Reading a nanobody interface with the toxin HigB-2

The surface that this nanobody covers on the bacterial toxin HigB-2 is built from helices near both ends of the chain, with adjoining strands and loops. It mixes hydrophobic side chains with charged and polar ones. All the structures and outcomes described here come from computational predictions of the interface, and none has been measured.

Target sequence: MEFIETPTFTCMITALLADDEYLGLQTVLVQDPSCGDVIKNGGGIRKMRYAAQGRGKSGGIRVIYYWIKDEHQIYTLVAYPKARKDTLSDREVAILREFVKEL

Starting nanobody: EVQVVESGGGLVQPGGSLRLSCAASGFTFSTSLYLIGWYRQAPGNQHERVAIIALVDRIKYPDSVKGRFTISRDNAKNTGYLQMNSLKSEDTAVYYCATIVLTPNLRGGYYWGQGTQVTVSS

Here is the predicted structure of the unmutated complex.
Amino acid sequence: MEFIETPTFTCMITALLADDEYLGLQTVLVQDPSCGDVIKNGGGIRKMRYAAQGRGKSGGIRVIYYWIKDEHQIYTLVAYPKARKDTLSDREVAILREFVKEL
Amino acid sequence: EVQVVESGGGLVQPGGSLRLSCAASGFTFSTSLYLIGWYRQAPGNQHERVAIIALVDRIKYPDSVKGRFTISRDNAKNTGYLQMNSLKSEDTAVYYCATIVLTPNLRGGYYWGQGTQVTVSS
Repeated sequence: MEFIETPTFTCMITALLADDEYLGLQTVLVQDPSCGDVIKNGGGIRKMRYAAQGRGKSGGIRVIYYWIKDEHQIYTLVAYPKARKDTLSDREVAILREFVKEL
Repeated sequence: EVQVVESGGGLVQPGGSLRLSCAASGFTFSTSLYLIGWYRQAPGNQHERVAIIALVDRIKYPDSVKGRFTISRDNAKNTGYLQMNSLKSEDTAVYYCATIVLTPNLRGGYYWGQGTQVTVSS
């Protein structure tokens, strides 16, 4: 499985997770790339919730990603604290769809 | 605020070359999720996409310009480019740089420059 981080994701994830916690997130995605919910009208992008061990309910993050099964690739697009943002707006989903449309 | 500004247009003879530039501000190529595309519009026509750089440097051209136009970028200068070779009269149009951006703060949108005129005339 190849992980392809966008520059935006790299910036966000380094502020949200320690390296060992990020390895834990990648392990979840390798074991089950379909674990995230498909976002309606997102062109195949998925959202998942991840909470590192010991962080509690409010310590979770949302990860938005795109899985290309035939290429064995996961594009990690954005990450943000769940407490900061509950749901992506229709505008944000449309923007993300444009990025994956050209893959 | 995000902006893109085109430059490098002008008058050129058929068979000539021009290089267009797209200077970006308000976001940084190295830290943002973005696409850069070049579009053109001749009088009475709709916009035609002539080049795009997508994620992971996936580059696409329509058949009308393939082999003649080359899109590129320079992260250090925060600038995209369109190299146009073997220009034909039918390439005469206003050329626009356009981008789709999402910053780490989940701010973004669709941004168009004001355009630069390219005229191919003998």

Residues are numbered sequentially along each chain, not by an antibody scheme. CDR1, CDR2 and CDR3 are the nanobody's binding loops. Each round makes mutations in the working design, the best binder so far, and is judged against it.

Q: What happens with Thr31Ser/Ile100Arg, in CDR1 and CDR3?

A: The pair is predicted to be very harmful. Binder Thr31 makes a backbone hydrogen bond to target Thr8, and binder Ile100 rests against target Glu98 and Phe99. The variant cannot be placed reliably. Burying arginine's charge beside an aromatic ring may be costly, though its effect is not isolated.

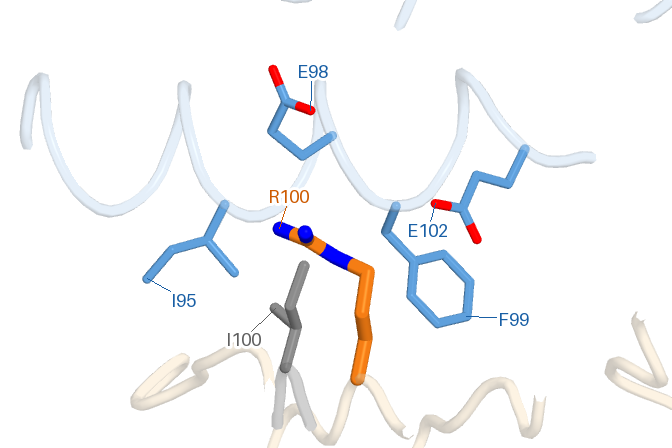
Ile100Arg, with the old side chain gray, the new one orange, and target Ile95, Glu98, Phe99 and Glu102 blue. Here and below, any dashes link polar atoms that lie close in one sampled model; the discussion ignores those that don't recur across predictions.

Q: How does Ser30Lys/Leu33Ile/Gly108Asn fare, in the same two loops?

A: It is predicted to be strongly deleterious, and its position on the target becomes uncertain. Binder Leu33 originally touches target Thr6 and Phe99, while binder Gly108 forms a backbone hydrogen bond with target Arg91. Branching near the backbone at 33, or losing glycine's flexibility at 108, could distort these loops.

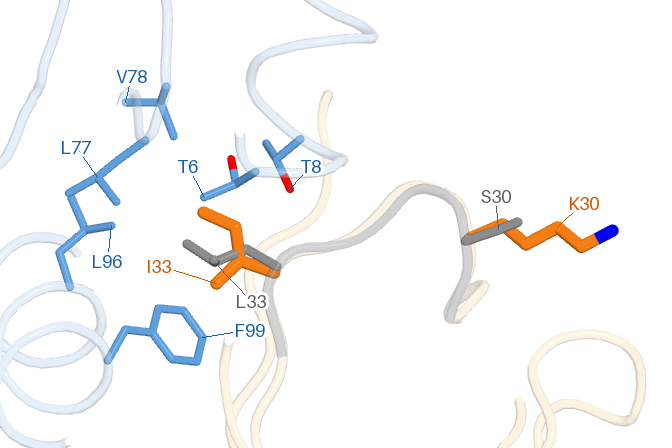
Ser30Lys/Leu33Ile near target Thr6, Thr8, Val78 and Phe99.

Q: What about Val56His/Asn105Gln/Gly109Gln, across CDR2 and CDR3?

A: This set is predicted to be damaging. Binder Val56 sits against target Ile4 and Tyr75, whereas the two CDR3 residues only graze the surface. Polar histidine may suit that patch less well, but there is no dependable model to check.

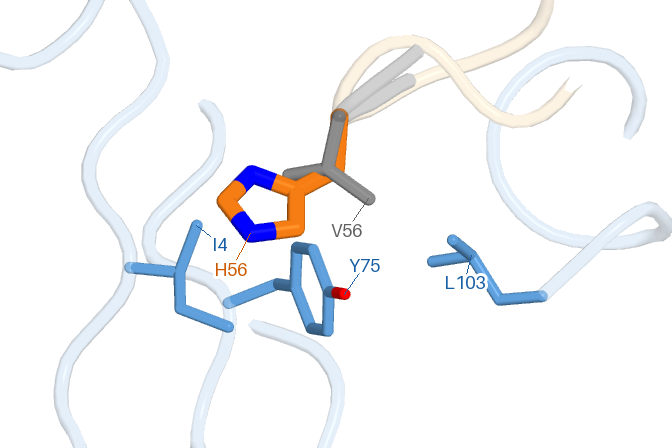
Val56His beside target Ile4, Tyr75 and Leu103.

Q: What follows from Leu35Ile/Ile59Thr, in CDR1 and CDR2?

A: The change is predicted to be neutral and is not kept. Binder Ile35 retains leucine's contact with target Phe99 and adds target Glu102, which binder Ala54 stops touching, so gain and loss may cancel. Position 59 makes no steady contact either way.

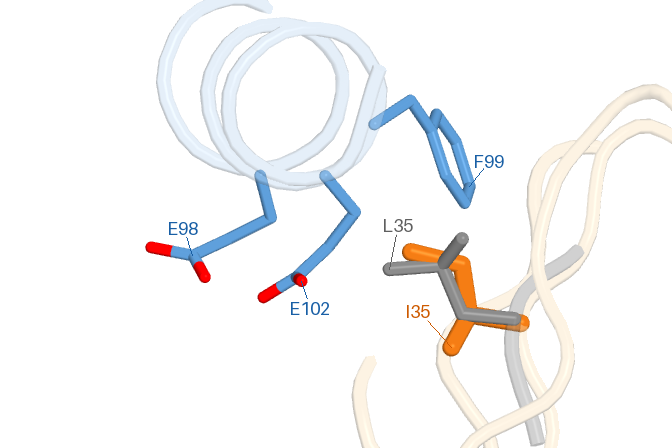
Leu35Ile with target Glu98, Phe99 and Glu102.

Q: How do the aromatic rings of Leu33Phe/Ile100Tyr/Pro104Tyr affect the design?

A: Together they are predicted to be highly damaging, leaving no trustworthy pose. Binder Leu33 and Ile100 both meet target Phe99, and binder Pro104 lies on target Thr8, Cys11 and Met12. The larger rings plausibly crowd these sites.

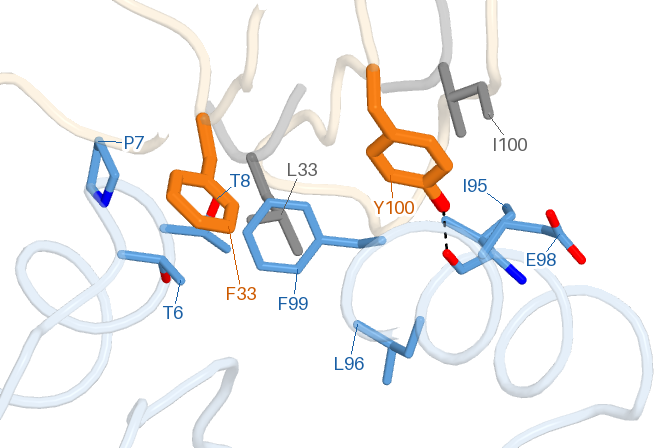
Leu33Phe/Ile100Tyr among target Thr6, Thr8, Glu98 and Phe99.

Q: What does Val101Met/Gly108Glu do in CDR3?

A: It is predicted to be harmful. Binder Glu108 trades glycine's backbone hydrogen bond to target Arg91 for a salt bridge and also touches target Ile95, while position 101 stays marginal. However, binder Ala54, Ile100 and Tyr110 lose contacts with target Glu102, Phe99 and Glu98, respectively. The new charge pair may not repay that looser packing.

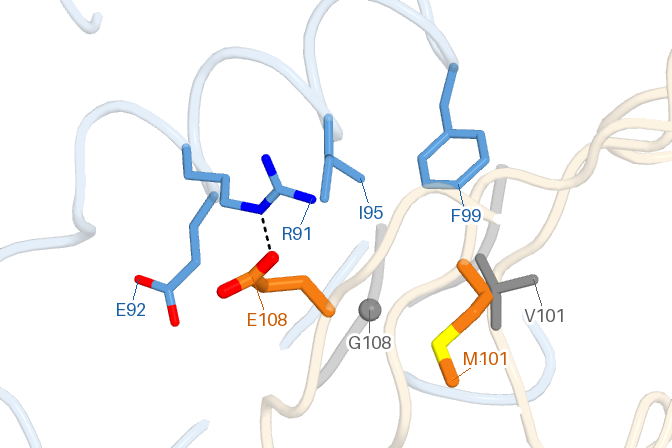
Val101Met/Gly108Glu near target Arg91, Glu92, Ile95 and Phe99.

Q: And Ala54His/Arg58Phe/Gly109Ile, in CDR2 and CDR3?

A: The combination is predicted to be severely deleterious. Binder Ala54 touches target Glu102, and binder Arg58 hydrogen bonds to that residue's backbone. Phenylalanine's side chain cannot donate such a bond, and histidine needs more room than alanine. Either could matter, but the variant's placement is unresolved.

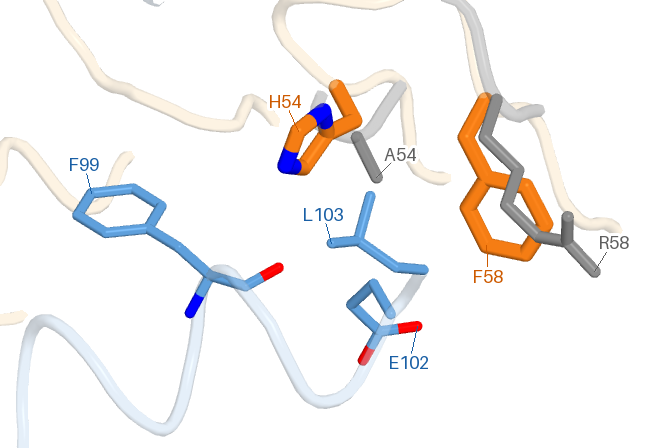
Ala54His/Arg58Phe, overlaid on the earlier design's pose, with target Phe99, Glu102 and Leu103.

Q: What comes of the neighbouring CDR2 mutations Leu55Thr/Val56Phe?

A: They are predicted to be tolerated, with no clear gain, and are not retained. Binder Phe56 keeps target Ile4 and Tyr75 and reaches Glu5, Thr6 and Phe99, while binder Thr55 exchanges target Leu103 for Pro7. Losses elsewhere, including the hydrogen bond from binder Lys60 to target Glu102, may offset the broader packing.

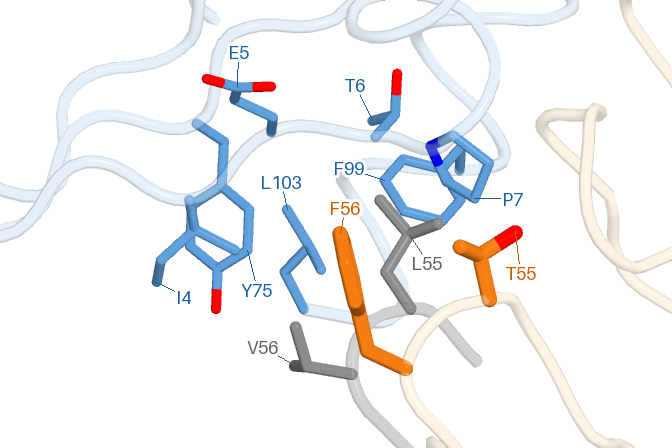
Leu55Thr/Val56Phe against target Ile4, Thr6, Pro7, Tyr75 and Phe99.

Q: How does CDR3 respond to Ile100Leu/Leu106Phe?

A: This pair is predicted to be strongly beneficial and enters the working design. Binder Leu100 keeps target Glu98 and Phe99 and adds Ile95. Binder Phe106 retains target Val78, Tyr80 and Lys85, gives up Met12, and reaches Leu88 and Glu92. Both seem to fill hydrophobic space more fully, though their contributions cannot be separated. Binder Ser32 also gains a backbone hydrogen bond to target Thr8.

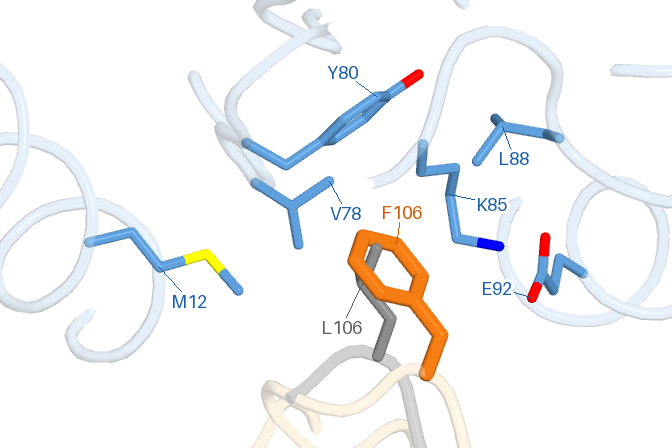
Leu106Phe amid target Met12, Val78, Tyr80, Lys85, Leu88 and Glu92.

Q: What is the effect of Leu35Tyr/Arg58Leu/Leu100Tyr, one mutation in each loop?

A: It is predicted to be very damaging, and no convincing complex emerges. Binder Leu35 and Leu100 both lie against target Phe99, where two tyrosines may be too bulky. Replacing binder Arg58 also removes a positive charge beside target Leu103.

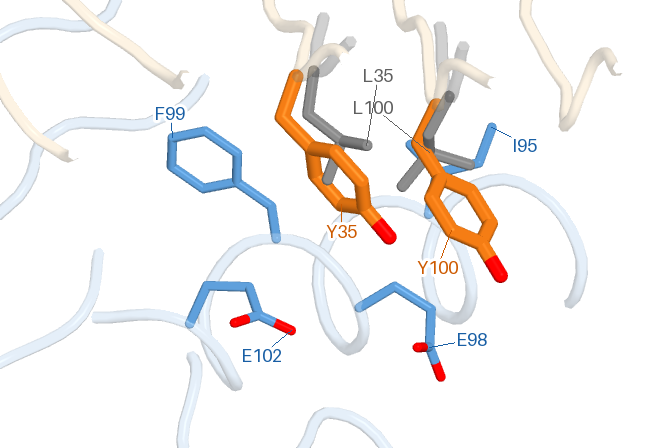
Leu35Tyr/Leu100Tyr with target Ile95, Glu98, Phe99 and Glu102.

Q: Where does Leu33Ala/Thr103Asp, in CDR1 and CDR3, leave the design?

A: About where it was: the pair is predicted to be harmless and is not adopted here. Binder Ala33 loses leucine's contacts with target Thr6, Thr8, Val78 and Phe99, and CDR1 loses its backbone hydrogen bonds to Thr8. Binder Tyr34 perhaps compensates by engaging target Thr6 and Thr8. The new aspartate only skims the surface.

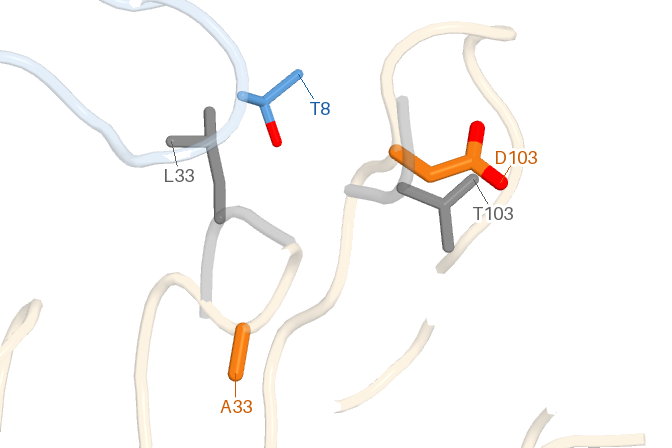
Leu33Ala/Thr103Asp near target Thr8, with the old binder superimposed on the new pose.

Q: What about Leu33Tyr/Gly108Trp, in the same loops?

A: These mutations are predicted to be highly deleterious. Binder Trp108 keeps the backbone bond to target Arg91 and spreads over Val78, Leu88, Glu92, Ile95 and Leu96. Yet binder Tyr33 loses leucine's packing with target Thr8 and Val78, and binder Thr31 and Ser32 lose their bonds to Thr8. The added bulk may shift CDR1 out of place.

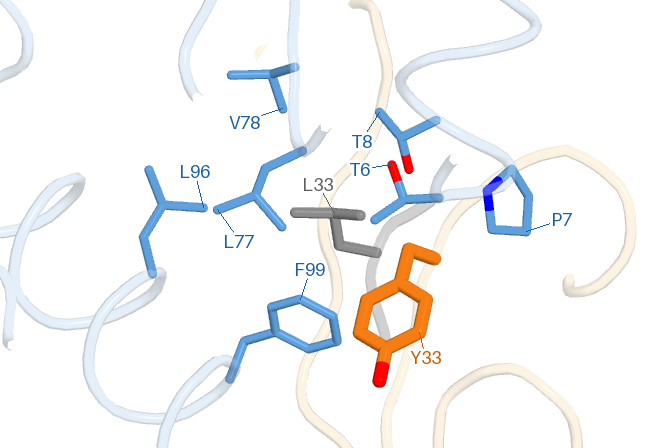
Leu33Tyr beside target Thr6, Pro7, Thr8 and Phe99.

Q: How does Leu55Ile/Arg58Met turn out in CDR2?

A: It is predicted to be deleterious. Binder Ile55 keeps target Phe99 and adds Leu103, which binder Met58 touches just as arginine did. These contacts do not explain the decline, although the lost charge could contribute.

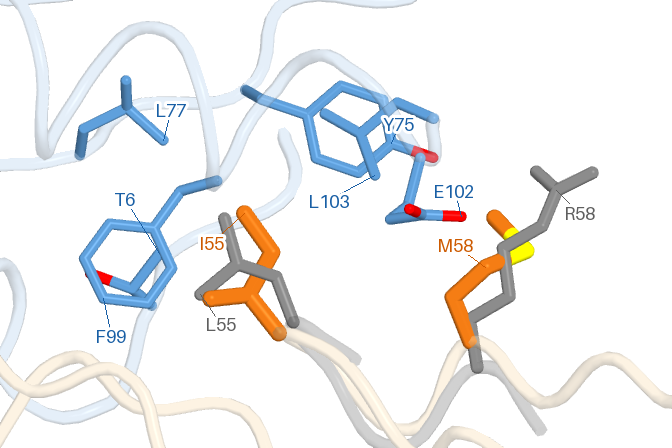
Leu55Ile/Arg58Met near target Tyr75, Phe99, Glu102 and Leu103.

Q: What happens when CDR3 carries Pro104Tyr/Gly108Trp?

A: The result is predicted to be severely harmful. Binder Tyr104 settles against target Cys11 and Met12, in a region proline only brushed, and Trp108 again covers the patch around target Ile95. As in the other Trp108 variant, binder Thr31 and Ser32 lose their bonds to target Thr8, suggesting that tryptophan fits at CDR1's expense.

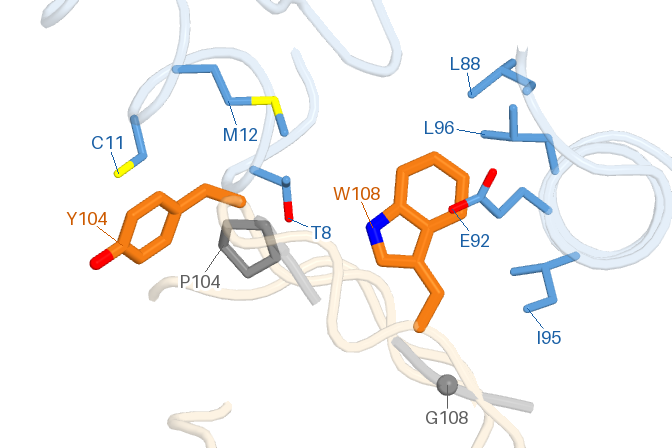
Pro104Tyr/Gly108Trp with target Cys11, Met12, Leu88, Ile95 and Leu96.

Q: What does Leu33Ser/Leu100Trp/Phe106Lys bring to CDR1 and CDR3?

A: It is predicted to be strongly damaging, with no reliable arrangement on the target. Serine and lysine put polar groups where binder Leu33 and Phe106 covered target Val78 and other hydrophobic residues. Tryptophan may also overfill the site by target Ile95 and Phe99.

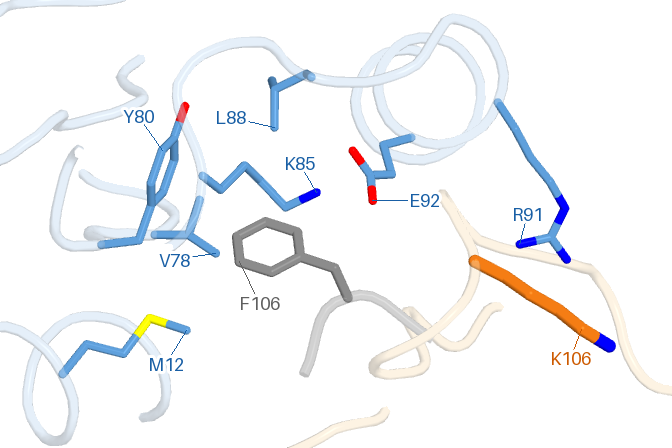
Phe106Lys, placed on the earlier design's pose, among target Val78, Tyr80, Lys85, Leu88 and Glu92.

Q: How does Tyr34Val/Leu35Asn fare in CDR1?

A: The pair is predicted to be helpful and is carried forward. Position 34 still just brushes target Phe99, and binder Asn35 lies against that ring as leucine did. Binder Arg58 regains a hydrogen bond to the backbone of target Glu102, so the benefit may come indirectly, through how the loops settle.

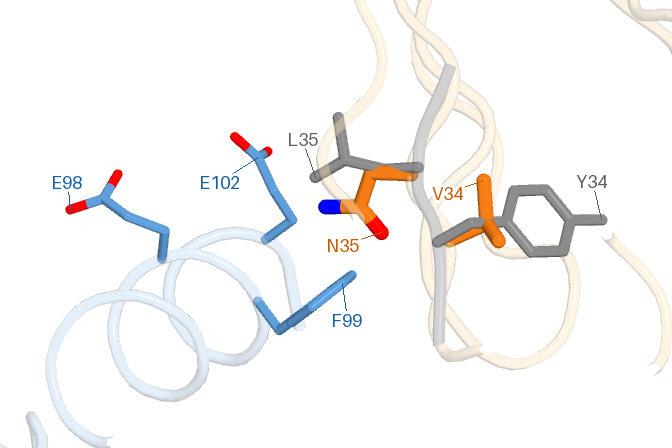
Tyr34Val/Leu35Asn beside target Glu98, Phe99 and Glu102.

Q: What results from Thr31Asp/Arg58Trp, in CDR1 and CDR2?

A: This change is predicted to be very harmful. Binder Asp31 preserves the backbone bond to target Thr8. Binder Trp58 touches target Glu102 and Leu103, but the hydrogen bonds from binder positions 58 and 60 to the Glu102 backbone disappear. Packing seems a poor substitute for polar bonds here.

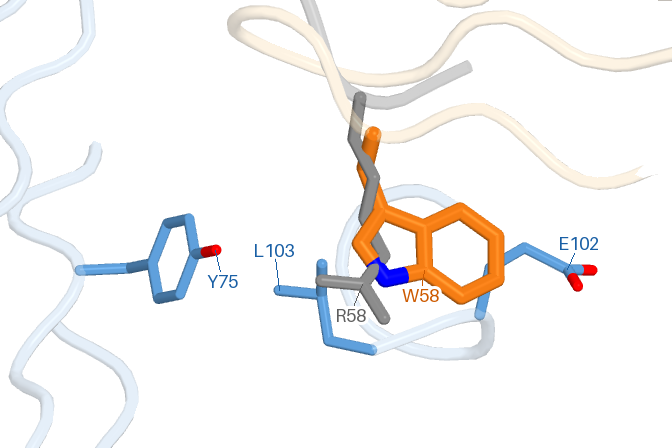
Arg58Trp with target Tyr75, Glu102 and Leu103.

Q: What does Leu33Ala/Val56Gly/Thr103Asp do across the three loops?

A: It is predicted to be advantageous and joins the working design. Binder Ala33 packs less widely than leucine but keeps target Thr6, Phe99 and the backbone bond to Thr8. Binder Gly56 largely releases target Ile4 and Tyr75, while binder Leu55 gains target Thr6, Tyr75 and Leu103, perhaps using the freed room. Binder Asp103 remains peripheral, and the bonds from binder Thr31 and Ser32 to target Thr8 and from binder Arg58 to target Glu102 are lost. Leu33Ala/Thr103Asp was neutral earlier, but positions 34 and 35 have since changed, so glycine cannot take sole credit.

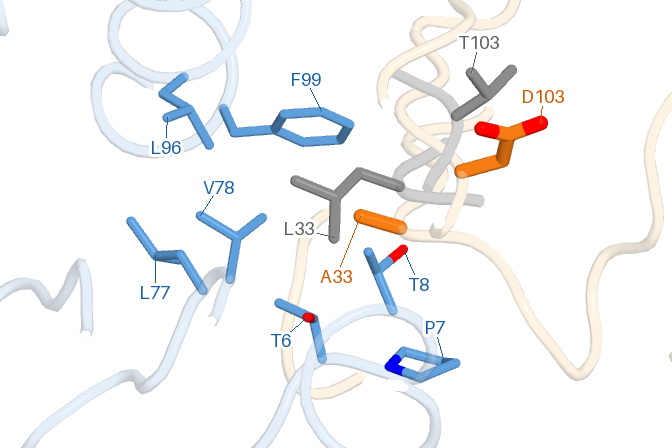
Leu33Ala/Thr103Asp near target Thr6, Thr8, Val78 and Phe99.

The best design overall carries Leu33Ala/Tyr34Val/Leu35Asn/Val56Gly/Ile100Leu/Thr103Asp/Leu106Phe. Relative to the start, this set is predicted to be highly beneficial, and the interface is modelled with confidence.

Final nanobody: EVQVVESGGGLVQPGGSLRLSCAASGFTFSTSAVNIGWYRQAPGNQHERVAIIALGDRIKYPDSVKGRFTISRDNAKNTGYLQMNSLKSEDTAVYYCATLVLDPNFRGGYYWGQGTQVTVSS

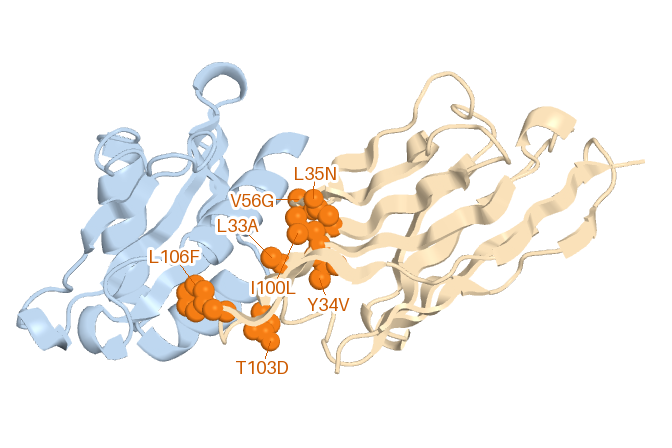
The final complex, with the target pale blue, the binder pale orange and side chains that differ from the start as orange spheres.

The predictions favor a binder that surrounds target Phe99 with small or medium side chains, here Ala33, Asn35, Leu55 and Leu100. In CDR3 they favor hydrophobic cover, with binder Leu102 on target Ile95 and Leu96, and the ring of binder Phe106 among target Met12, Val78, Tyr80 and Leu88. Backbone hydrogen bonds link binder Ala33 and Leu102 to target Thr8, and binder Gly108 to target Arg91.

Around the end of the target chain, they favor positive charges and hydrogen bond donors. Binder Arg49 and Lys60 form salt bridges with target Glu102, while binder Arg58 pairs with target Glu71 and bonds to Gln73 and the Leu103 backbone.

They disfavor variants with hydrophobic replacements for binder Arg58, aromatic rings at 33, 100 or 104, arginine at 100, lysine at 106, or any of the tested replacements for Gly108. Each was tried alongside other mutations, so these are patterns rather than isolated effects. Across them, the predictions favor a close fit that preserves the polar anchors over bulk that merely touches more of the target.